The site on YodB, an HTH-type transcriptional regulator from Pirellulaceae, poses a mixed chemical problem. Its largely helical surface sets nonpolar side chains among acidic and basic ones, so a binder has to cover greasy patches without stranding nearby charges. The binder here is a nanobody of 113 residues.

Target sequence: MSPNENRSDCPVASALDLLGDRWTLLIVRDIVLGQRFAYTEIGADEGIATNVLSNRLERLVCAEVIEQFQHPTDKRRRAYLPTEKGISLVRVLVELLVWGDAHTSATSGAEFAAAIRKDRETMIAHLEAKARQSVEEFHNQQ

Starting nanobody: EVQLVESGGGVVQPGGSLRLSCVASRITSGLVLMAWYRQTPGNQRDWLATITFSGITDYADSVKGRFTVSRDNAKNTVYLQMNSLRPEDTALYYCRDFLGRYWGQGTLVTVSS

A model of the two together, with the target as the first chain:
């Protein structure tokens, strides 16, 4: 039992119960923004331990942020696709990236942050559309 | 799967102009953010310009006013117009699909007398 059972009912606090560790949003980033659906592609550049990656993917599946599929041509391979709930996190990731670029010592992505600042709503719409189309393309590969 | 092919590089005198092209294949949706980079031997790739799907652009200070990026979405092509070229612009020029993390093979630009 958590000693924080009197924790606020703030939606930010509730979102952090799912997303609030150092790995979960990076996993969502790779799936939703990078269209990395194969297990072996997800988090590959972040040094995530296999047991941590598997645990976070399971939590995201249970929360219906992503959905697990067997690979259409190799049943030993798993794929993870974003749901509409997962795609709605594009905006959260965009705002986190802009904040991180402005306020931390991050050394890459400045050109993407700059493009977002100039045309935020259009960029978000295109990112969401790309994610949806990539899901459709995955399902059309039989 | 996605392939980016740069072209239009060559040898040009200082003060001259070149137009580079980057053609993307196997794209079923629009490219959201395209960028141009250049690289000299022994150095990291330097960012030059970006262009969004809707045509909004940004430039590195070193090329602002001399280089212009544009795109033709119907052809999945991005262009880099380079004017007033200088010897320090000599480099291998790359385009990039930033979110898909794809790079082209590069096209060489040499600016010399």
């Amino acid at each position: 039992m958590s000693p924080n059972e009197n924790r606020s009912d703030c939606p930010v606090a509730s979102a952090l119960d799912l997303l609030g560790d150092r790995w979960t949003l990076l996993i969502v980033r790779d799936i939703v923004l990078g269209q990395r659906f194969a297990y072996t592609e997800i988090g590959a550049d972040e040094g995530i331990a296999t047991n941590v990656l598997s645990n976070r993917l399971e939590r995201l599946v249970c929360a219906e942020v992503i959905e697990q599929f067997q690979h259409p041509t190799d049943k030993r391979r798993r794929a993870y696709l974003p749901t509409e709930k997962g795609i709605s996190l594009v905006r959260v990731l965009v705002e986190l990236l802009v904040w991180g670029d402005a306020h931390t010592s991050a050394t890459s992505g400045a050109e993407f942050a700059a493009a977002i600042r100039k045309d935020r709503e259009t960029m978000i719409a295109h990112l969401e559309a790309k994610a949806r189309q990539s899901v459709e393309e995955f399902h059309n590969q039989q | 799967e996605v392939q980016l092919v740069e072209s239009g590089g060559g040898v040009v005198q200082p003060g001259g102009s070149l137009r580079l092209s980057c053609v993307a294949s196997r794209i079923t949706s629009g490219l959201v953010l395209m960028a141009w980079y250049r690289q000299t031997p022994g150095n990291q790739r330097d960012w030059l310009a970006t262009i969004t799907f809707s045509g909004i652009t940004d430039y590195a200070d070193s090329v602002k006013g001399r280089f212009t990026v544009s795109r033709d979405n119907a052809k999945n092509t991005v262009y880099l117009q380079m004017n007033s070229l200088r010897p320090e612009d000599t480099a291998l020029y790359y385009c990039r699909d930033f979110l898909g993390r794809y790079w082209g093979q590069g096209t060489l630009v040499t600016v010399s007398s």

All structures and outcomes below are computed, and none comes from an experiment. Numbering runs sequentially along each chain, with no antibody scheme. Each trial makes one substitution in the working design, the best nanobody so far, and is compared with it.

## Trial 1: position 33, CDR1

Arginine in place of Leu33 is predicted to be far worse. The binder's leucine rests against target Phe112 and Ala115, whereas the arginine variant yields no reliable model of the complex. A long, charged side chain probably fits this nonpolar patch poorly.

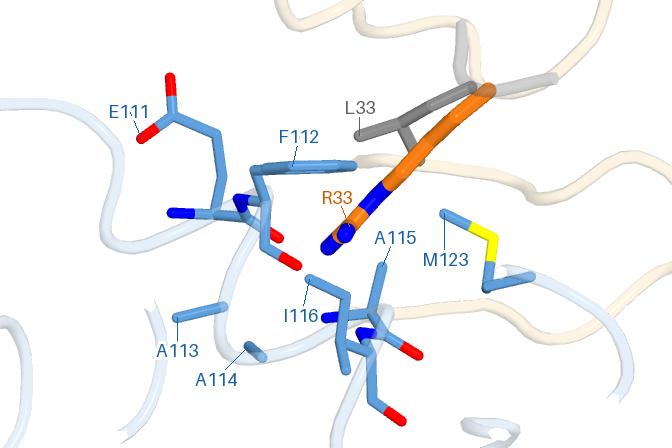
Arginine (orange) in place of binder Leu33 (gray), overlaid on the earlier pose, with target residues including Phe112, Ala115 and Met123 in blue. Only one of the repeated predictions is pictured each time, with dashes for its possible hydrogen bonds; the text counts only contacts that most of the models share.

## Trial 2: position 56, CDR2

Introduced into the working design, lysine in place of Ile56 preserves predicted binding. Isoleucine lies against target Lys118 and Asp119; lysine keeps only the Asp119 contact and adds a salt bridge to it. Binder Thr28 loses its hydrogen bond to target Glu137, so gains and losses may cancel. Ile56 stays.

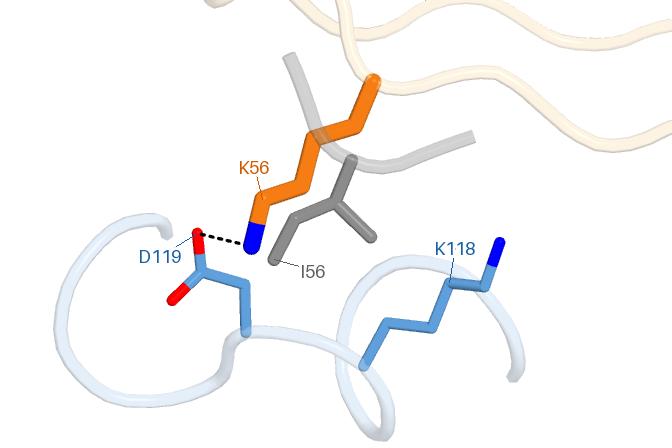
Lysine in place of Ile56, with target Lys118 and Asp119.

## Trial 3: position 99, CDR3

Isoleucine in place of Leu99 is expected to benefit binding. It keeps leucine's contacts with target Phe112 and Leu127 and also reaches the target's Leu33. The different branching seems to suit this hydrophobic cluster, even though binder Tyr37 loses its hydrogen bond to target Glu111. Ile99 joins the working design.

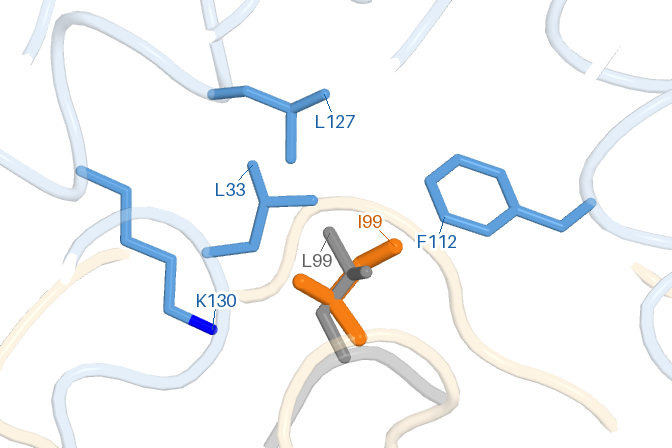
Isoleucine in place of Leu99, with target Leu33, Phe112, Leu127 and Lys130.

## Trial 4: position 50, CDR2

Aspartate in place of Thr50 severely compromises predicted affinity. Threonine only grazes target Glu111, and with aspartate the complex cannot be modelled with confidence. Repulsion between neighboring carboxylates is a plausible cause.

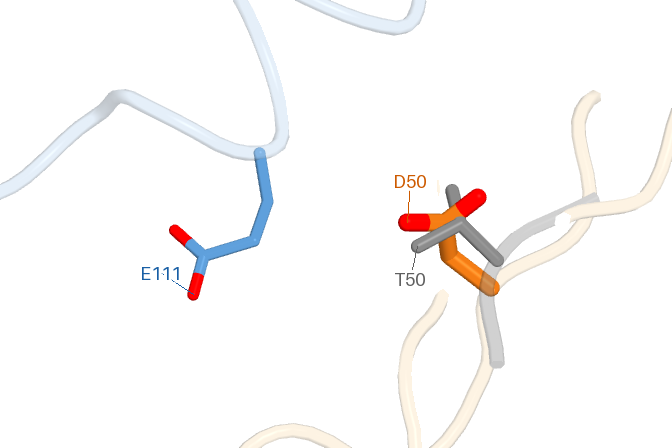
Aspartate in place of Thr50, with target Glu111.

## Trial 5: position 54, CDR2

For phenylalanine in place of Ser54, the computed call is far worse. Serine hydrogen-bonds to target Asp119, while the variant has no dependable pose. The ring cannot make that bond and may be too bulky for the space.

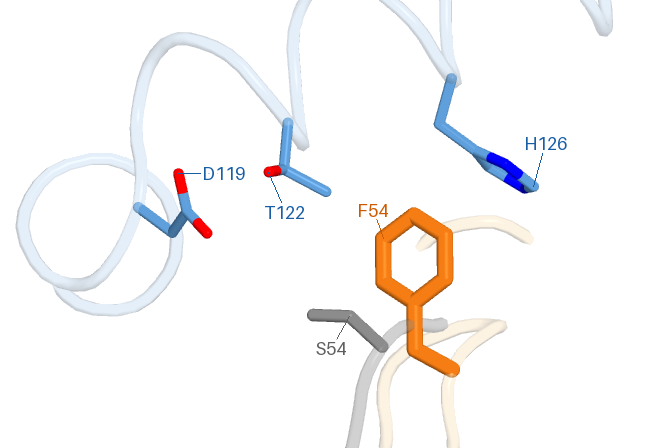
Phenylalanine in place of Ser54, with target Asp119, Thr122 and His126.

## Trial 6: position 28, CDR1

Built into the working design, phenylalanine in place of Thr28 leaves predicted binding about the same. Threonine here just brushes target Gln133, Ser134 and Glu137. The ring settles against Glu137, but binder Ser29 loses contact with target Lys130 and Gln133, perhaps an even trade. Thr28 stays.

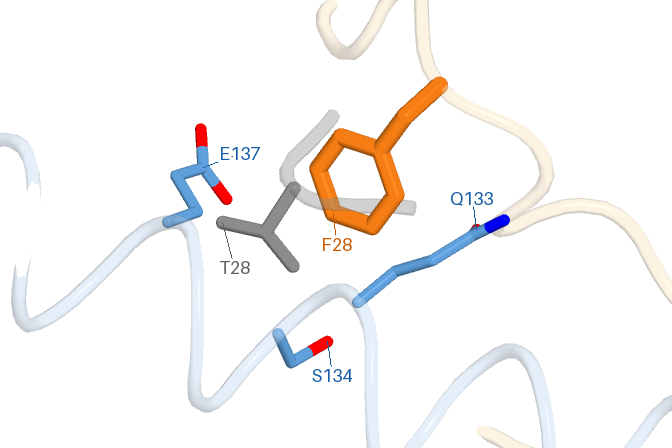
Phenylalanine in place of Thr28, the old binder overlaid on the new pose, with target Gln133, Ser134 and Glu137.

## Trial 7: position 28, CDR1

Asparagine in place of Thr28 is likely neutral for binding, according to the model. Like threonine, it skims target Gln133, Ser134 and Glu137. Elsewhere, binder Tyr102 meets target Arg36 and binder Ser29 leaves target Gln133. With both small polar and aromatic residues tolerated, this position seems to contribute little, and it keeps threonine.

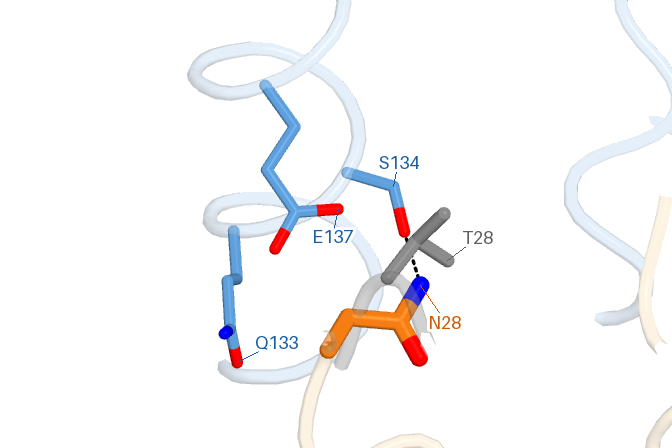
Asparagine in place of Thr28, with target Gln133, Ser134 and Glu137.

## Trial 8: position 58, CDR2

Glutamate in place of Asp58 boosts predicted affinity. Both acids form a salt bridge with target Lys118, so that contact alone does not explain the gain. Other contacts shift: binder Thr52 exchanges target Met123 for Ala115 and a hydrogen bond to Asp119, binder Tyr102 bonds to the backbone of target Gly34, and binder Ser29 and Leu33 give up some packing. Glu58 is carried forward.

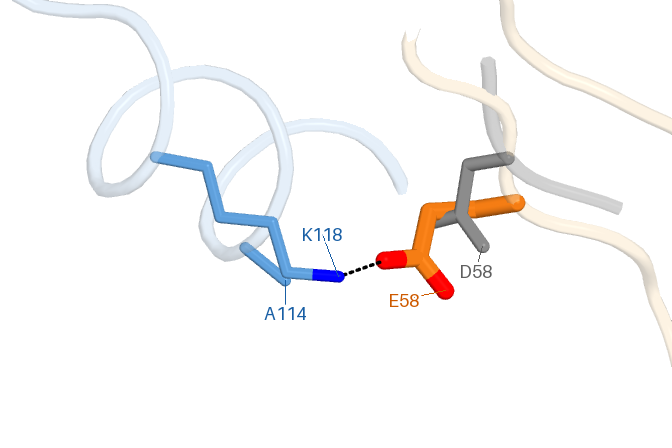
Glutamate in place of Asp58, with target Ala114 and Lys118.

## Trial 9: position 32, CDR1

Tyrosine in place of Val32 makes no appreciable difference in the prediction. Valine nestles against target Met123, His126 and Leu127. Tyrosine gives up Leu127 and hydrogen-bonds to Asp119, apparently swapping nonpolar contact for a polar one of similar worth. Val32 stays.

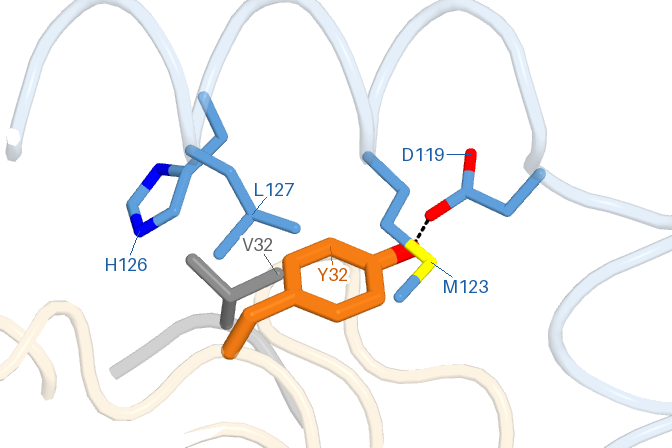
Tyrosine in place of Val32, with target Asp119, Met123, His126 and Leu127.

## Trial 10: position 98, CDR3

Engineered into the working design, leucine in place of Phe98 tightens predicted binding. Phenylalanine touches target Leu97, Ser108, Gly109 and Phe112, whereas leucine lies against Glu111 alone. The smaller side chain may let its neighbors seat better: binder Val32, Leu33 and Ile99 pick up contacts with target Lys130, Ala115 and Phe112, respectively. Leu98 is adopted, although binder Thr52 and Ser54 lose their hydrogen bonds to target Asp119.

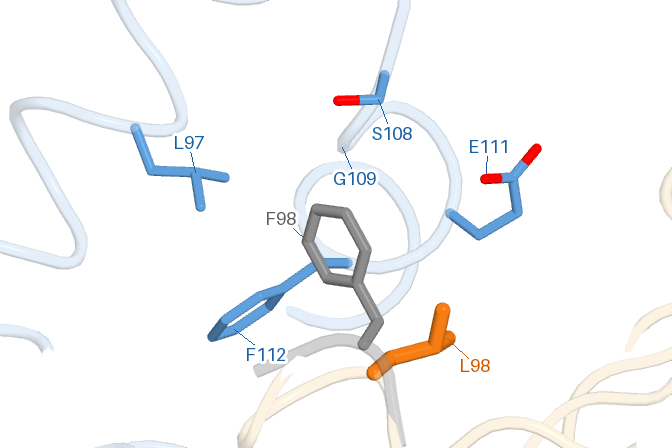
Leucine in place of Phe98, with target Leu97, Ser108, Gly109, Glu111 and Phe112.

## Trial 11: position 101, CDR3

Threonine in place of Arg101 is predicted to be detrimental to binding. Arginine forms salt bridges with target Asp45 and Glu46 and leans on Arg29, despite the like charges of Arg29 and Arg36. Threonine offers only a hydrogen bond to Arg36. The salt bridges appear to outweigh the repulsion, and Arg101 stays.

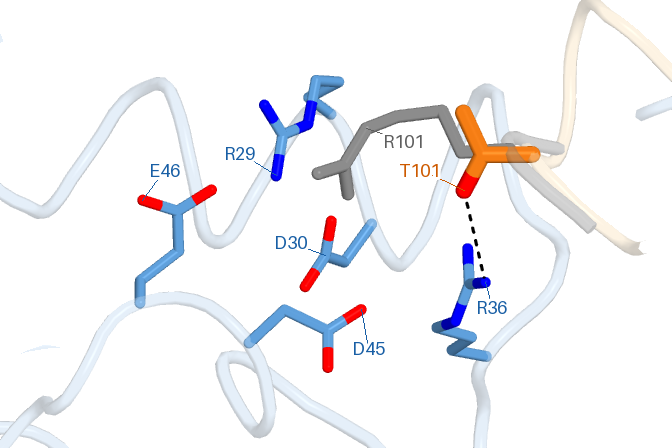
Threonine in place of Arg101, with target Arg29, Arg36, Asp45 and Glu46.

## Trial 12: position 98, CDR3

Lysine in place of Leu98 sharply reduces predicted affinity. It keeps leucine's contact with target Glu111, adding a salt bridge to it and a hydrogen bond to the Ser108 backbone. However, binder Tyr37 loses its bond to Glu111, and binder Leu33 parts from target Met123. Stripping water from a charge beside the hydrophobic patch may cost more than the new bonds return.

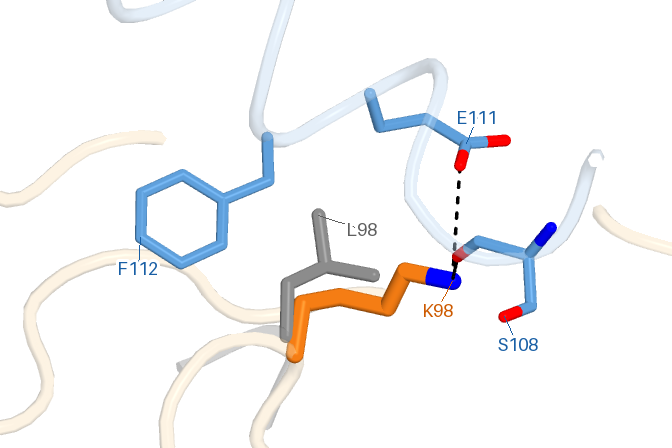
Lysine in place of Leu98, with target Ser108, Glu111 and Phe112.

## Trial 13: position 33, CDR1

For isoleucine in place of binder Leu33, the computed call is far worse. Both isomers touch target Phe112, Ala115 and Met123, so the local contacts give no explanation. Branching nearer the backbone may disturb the fit: amid other shifts, binder Asp97 loses its salt bridge to target Lys130, and binder Tyr102 its bond to target Gly34. Taken with arginine, this suggests the position needs leucine's shape as well as its hydrophobicity.

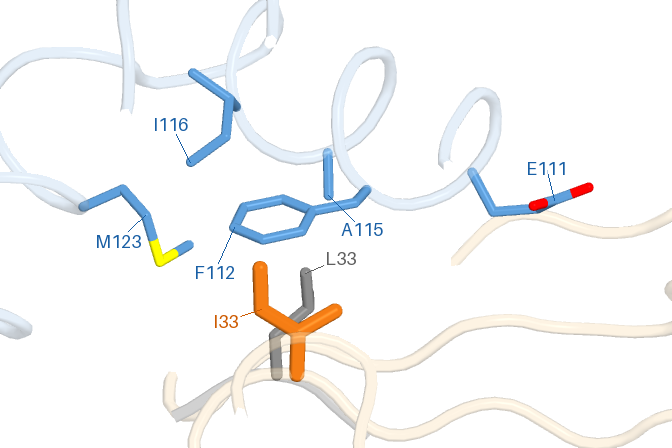
Isoleucine in place of binder Leu33, with target Phe112, Ala115 and Met123.

## Trial 14: position 30, CDR1

Placed in the working design, valine in place of Gly30 maintains predicted binding. Glycine's backbone hydrogen bond to target Lys130 gives way to packing against the same residue, seemingly a fair exchange. Gly30 stays.

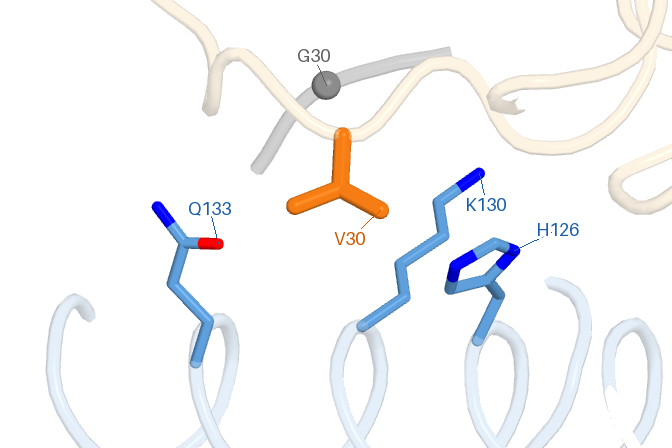
Valine in place of Gly30, with target His126, Lys130 and Gln133.

## Trial 15: position 58, CDR2

Serine in place of Glu58 is expected to be neutral for binding. A hydrogen bond replaces the salt bridge to target Lys118, and binder Ser29 slips off target Lys130. Since short, uncharged serine matches glutamate, neither charge nor length readily accounts for glutamate's earlier advantage over aspartate. Glu58 stays.

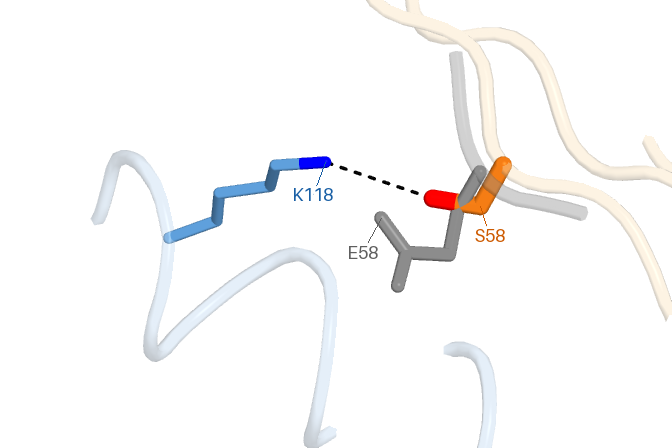
Serine in place of Glu58, with target Lys118.

## Trial 16: position 29, CDR1

Tyrosine in place of Ser29 leaves predicted affinity essentially intact. Both touch target Lys130, and tyrosine trades serine's hydrogen bond to Ser134 for contact with Gln133. This edge of the site seems to have room for a ring without rewarding it. Ser29 stays.

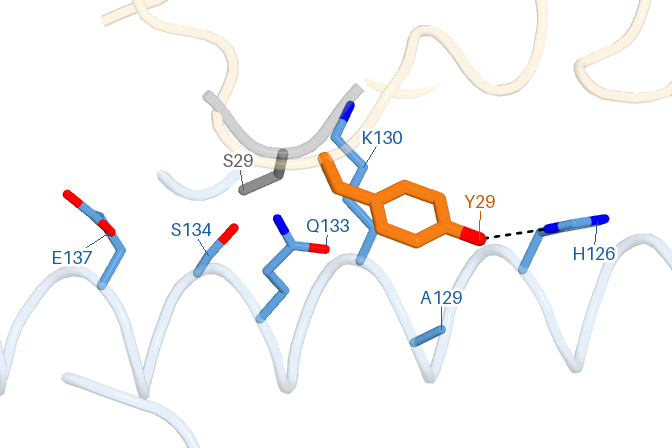
Tyrosine in place of Ser29, with target Lys130, Gln133 and Ser134.

## Trial 17: position 100, CDR3

Phenylalanine in place of Gly100 is predicted to be far worse. The backbone hydrogen bond to target Arg36 survives, and the ring adds contact with Gly34 and Gln35. Yet binder Asp97 loses its salt bridge to target Lys130, while binder Val32 and Arg101 come away from target Leu127 and Arg29, respectively. The loop may depend on glycine's small size or flexibility.

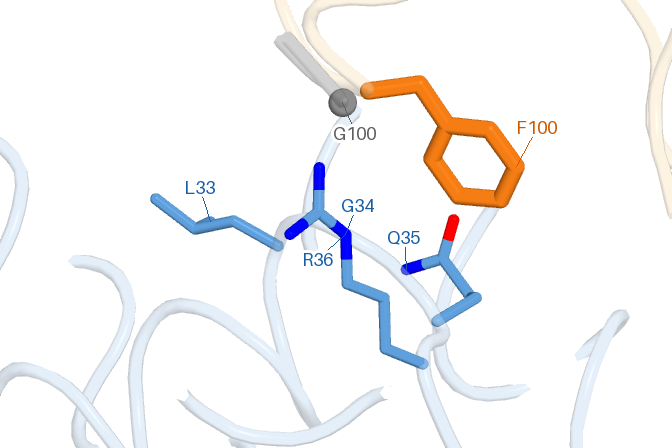
Phenylalanine in place of Gly100, with target Leu33, Gly34, Gln35 and Arg36.

## The final design

The best design overall carries isoleucine in place of Leu99, glutamate in place of Asp58 and leucine in place of Phe98. It is predicted to bind far better than the starting nanobody, with a confidently modelled interface.

Final sequence: EVQLVESGGGVVQPGGSLRLSCVASRITSGLVLMAWYRQTPGNQRDWLATITFSGITEYADSVKGRFTVSRDNAKNTVYLQMNSLRPEDTALYYCRDLIGRYWGQGTLVTVSS

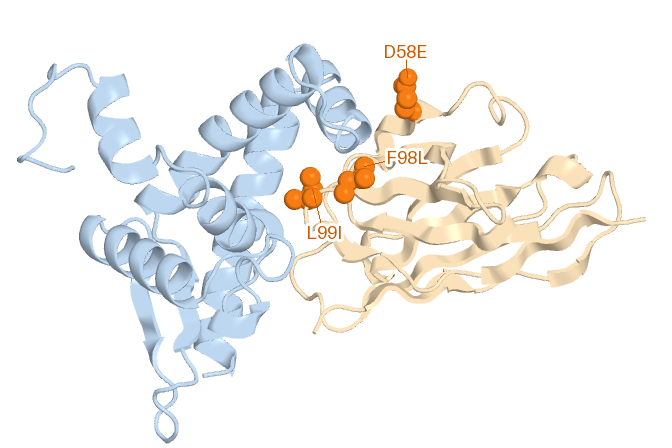
The final complex, with the target in pale blue, the binder in pale orange and the substituted side chains as orange spheres.

## What this target wants

The predictions favor closely fitted aliphatic side chains at the center of the site. Binder Leu33 and Ile99, alongside Val32, cover the patch around target Phe112, Ala115, Met123 and Leu127, while Leu98 sits against target Glu111. Shape matters: leucine is preferred at 33, but isoleucine at 99.

Around that center, they favor arginine at binder position 101 for target Asp45 and Glu46, glutamate or serine at 58 for target Lys118, and glycine at 100. Binder Asp97 pairs with target Lys130, and framework Tyr37 bonds to target Glu111; neither is tested directly, but each loses its bond in some much poorer variants. Binder positions 28, 29, 30, 32 and 56 tolerate the substitutions tried, without gain.

The models argue against a positive charge at binder position 33 or 98, an acid at 50, and a bulky ring at 54 or 100. They also suggest judging a new salt bridge or contact by what happens across the rest of the interface.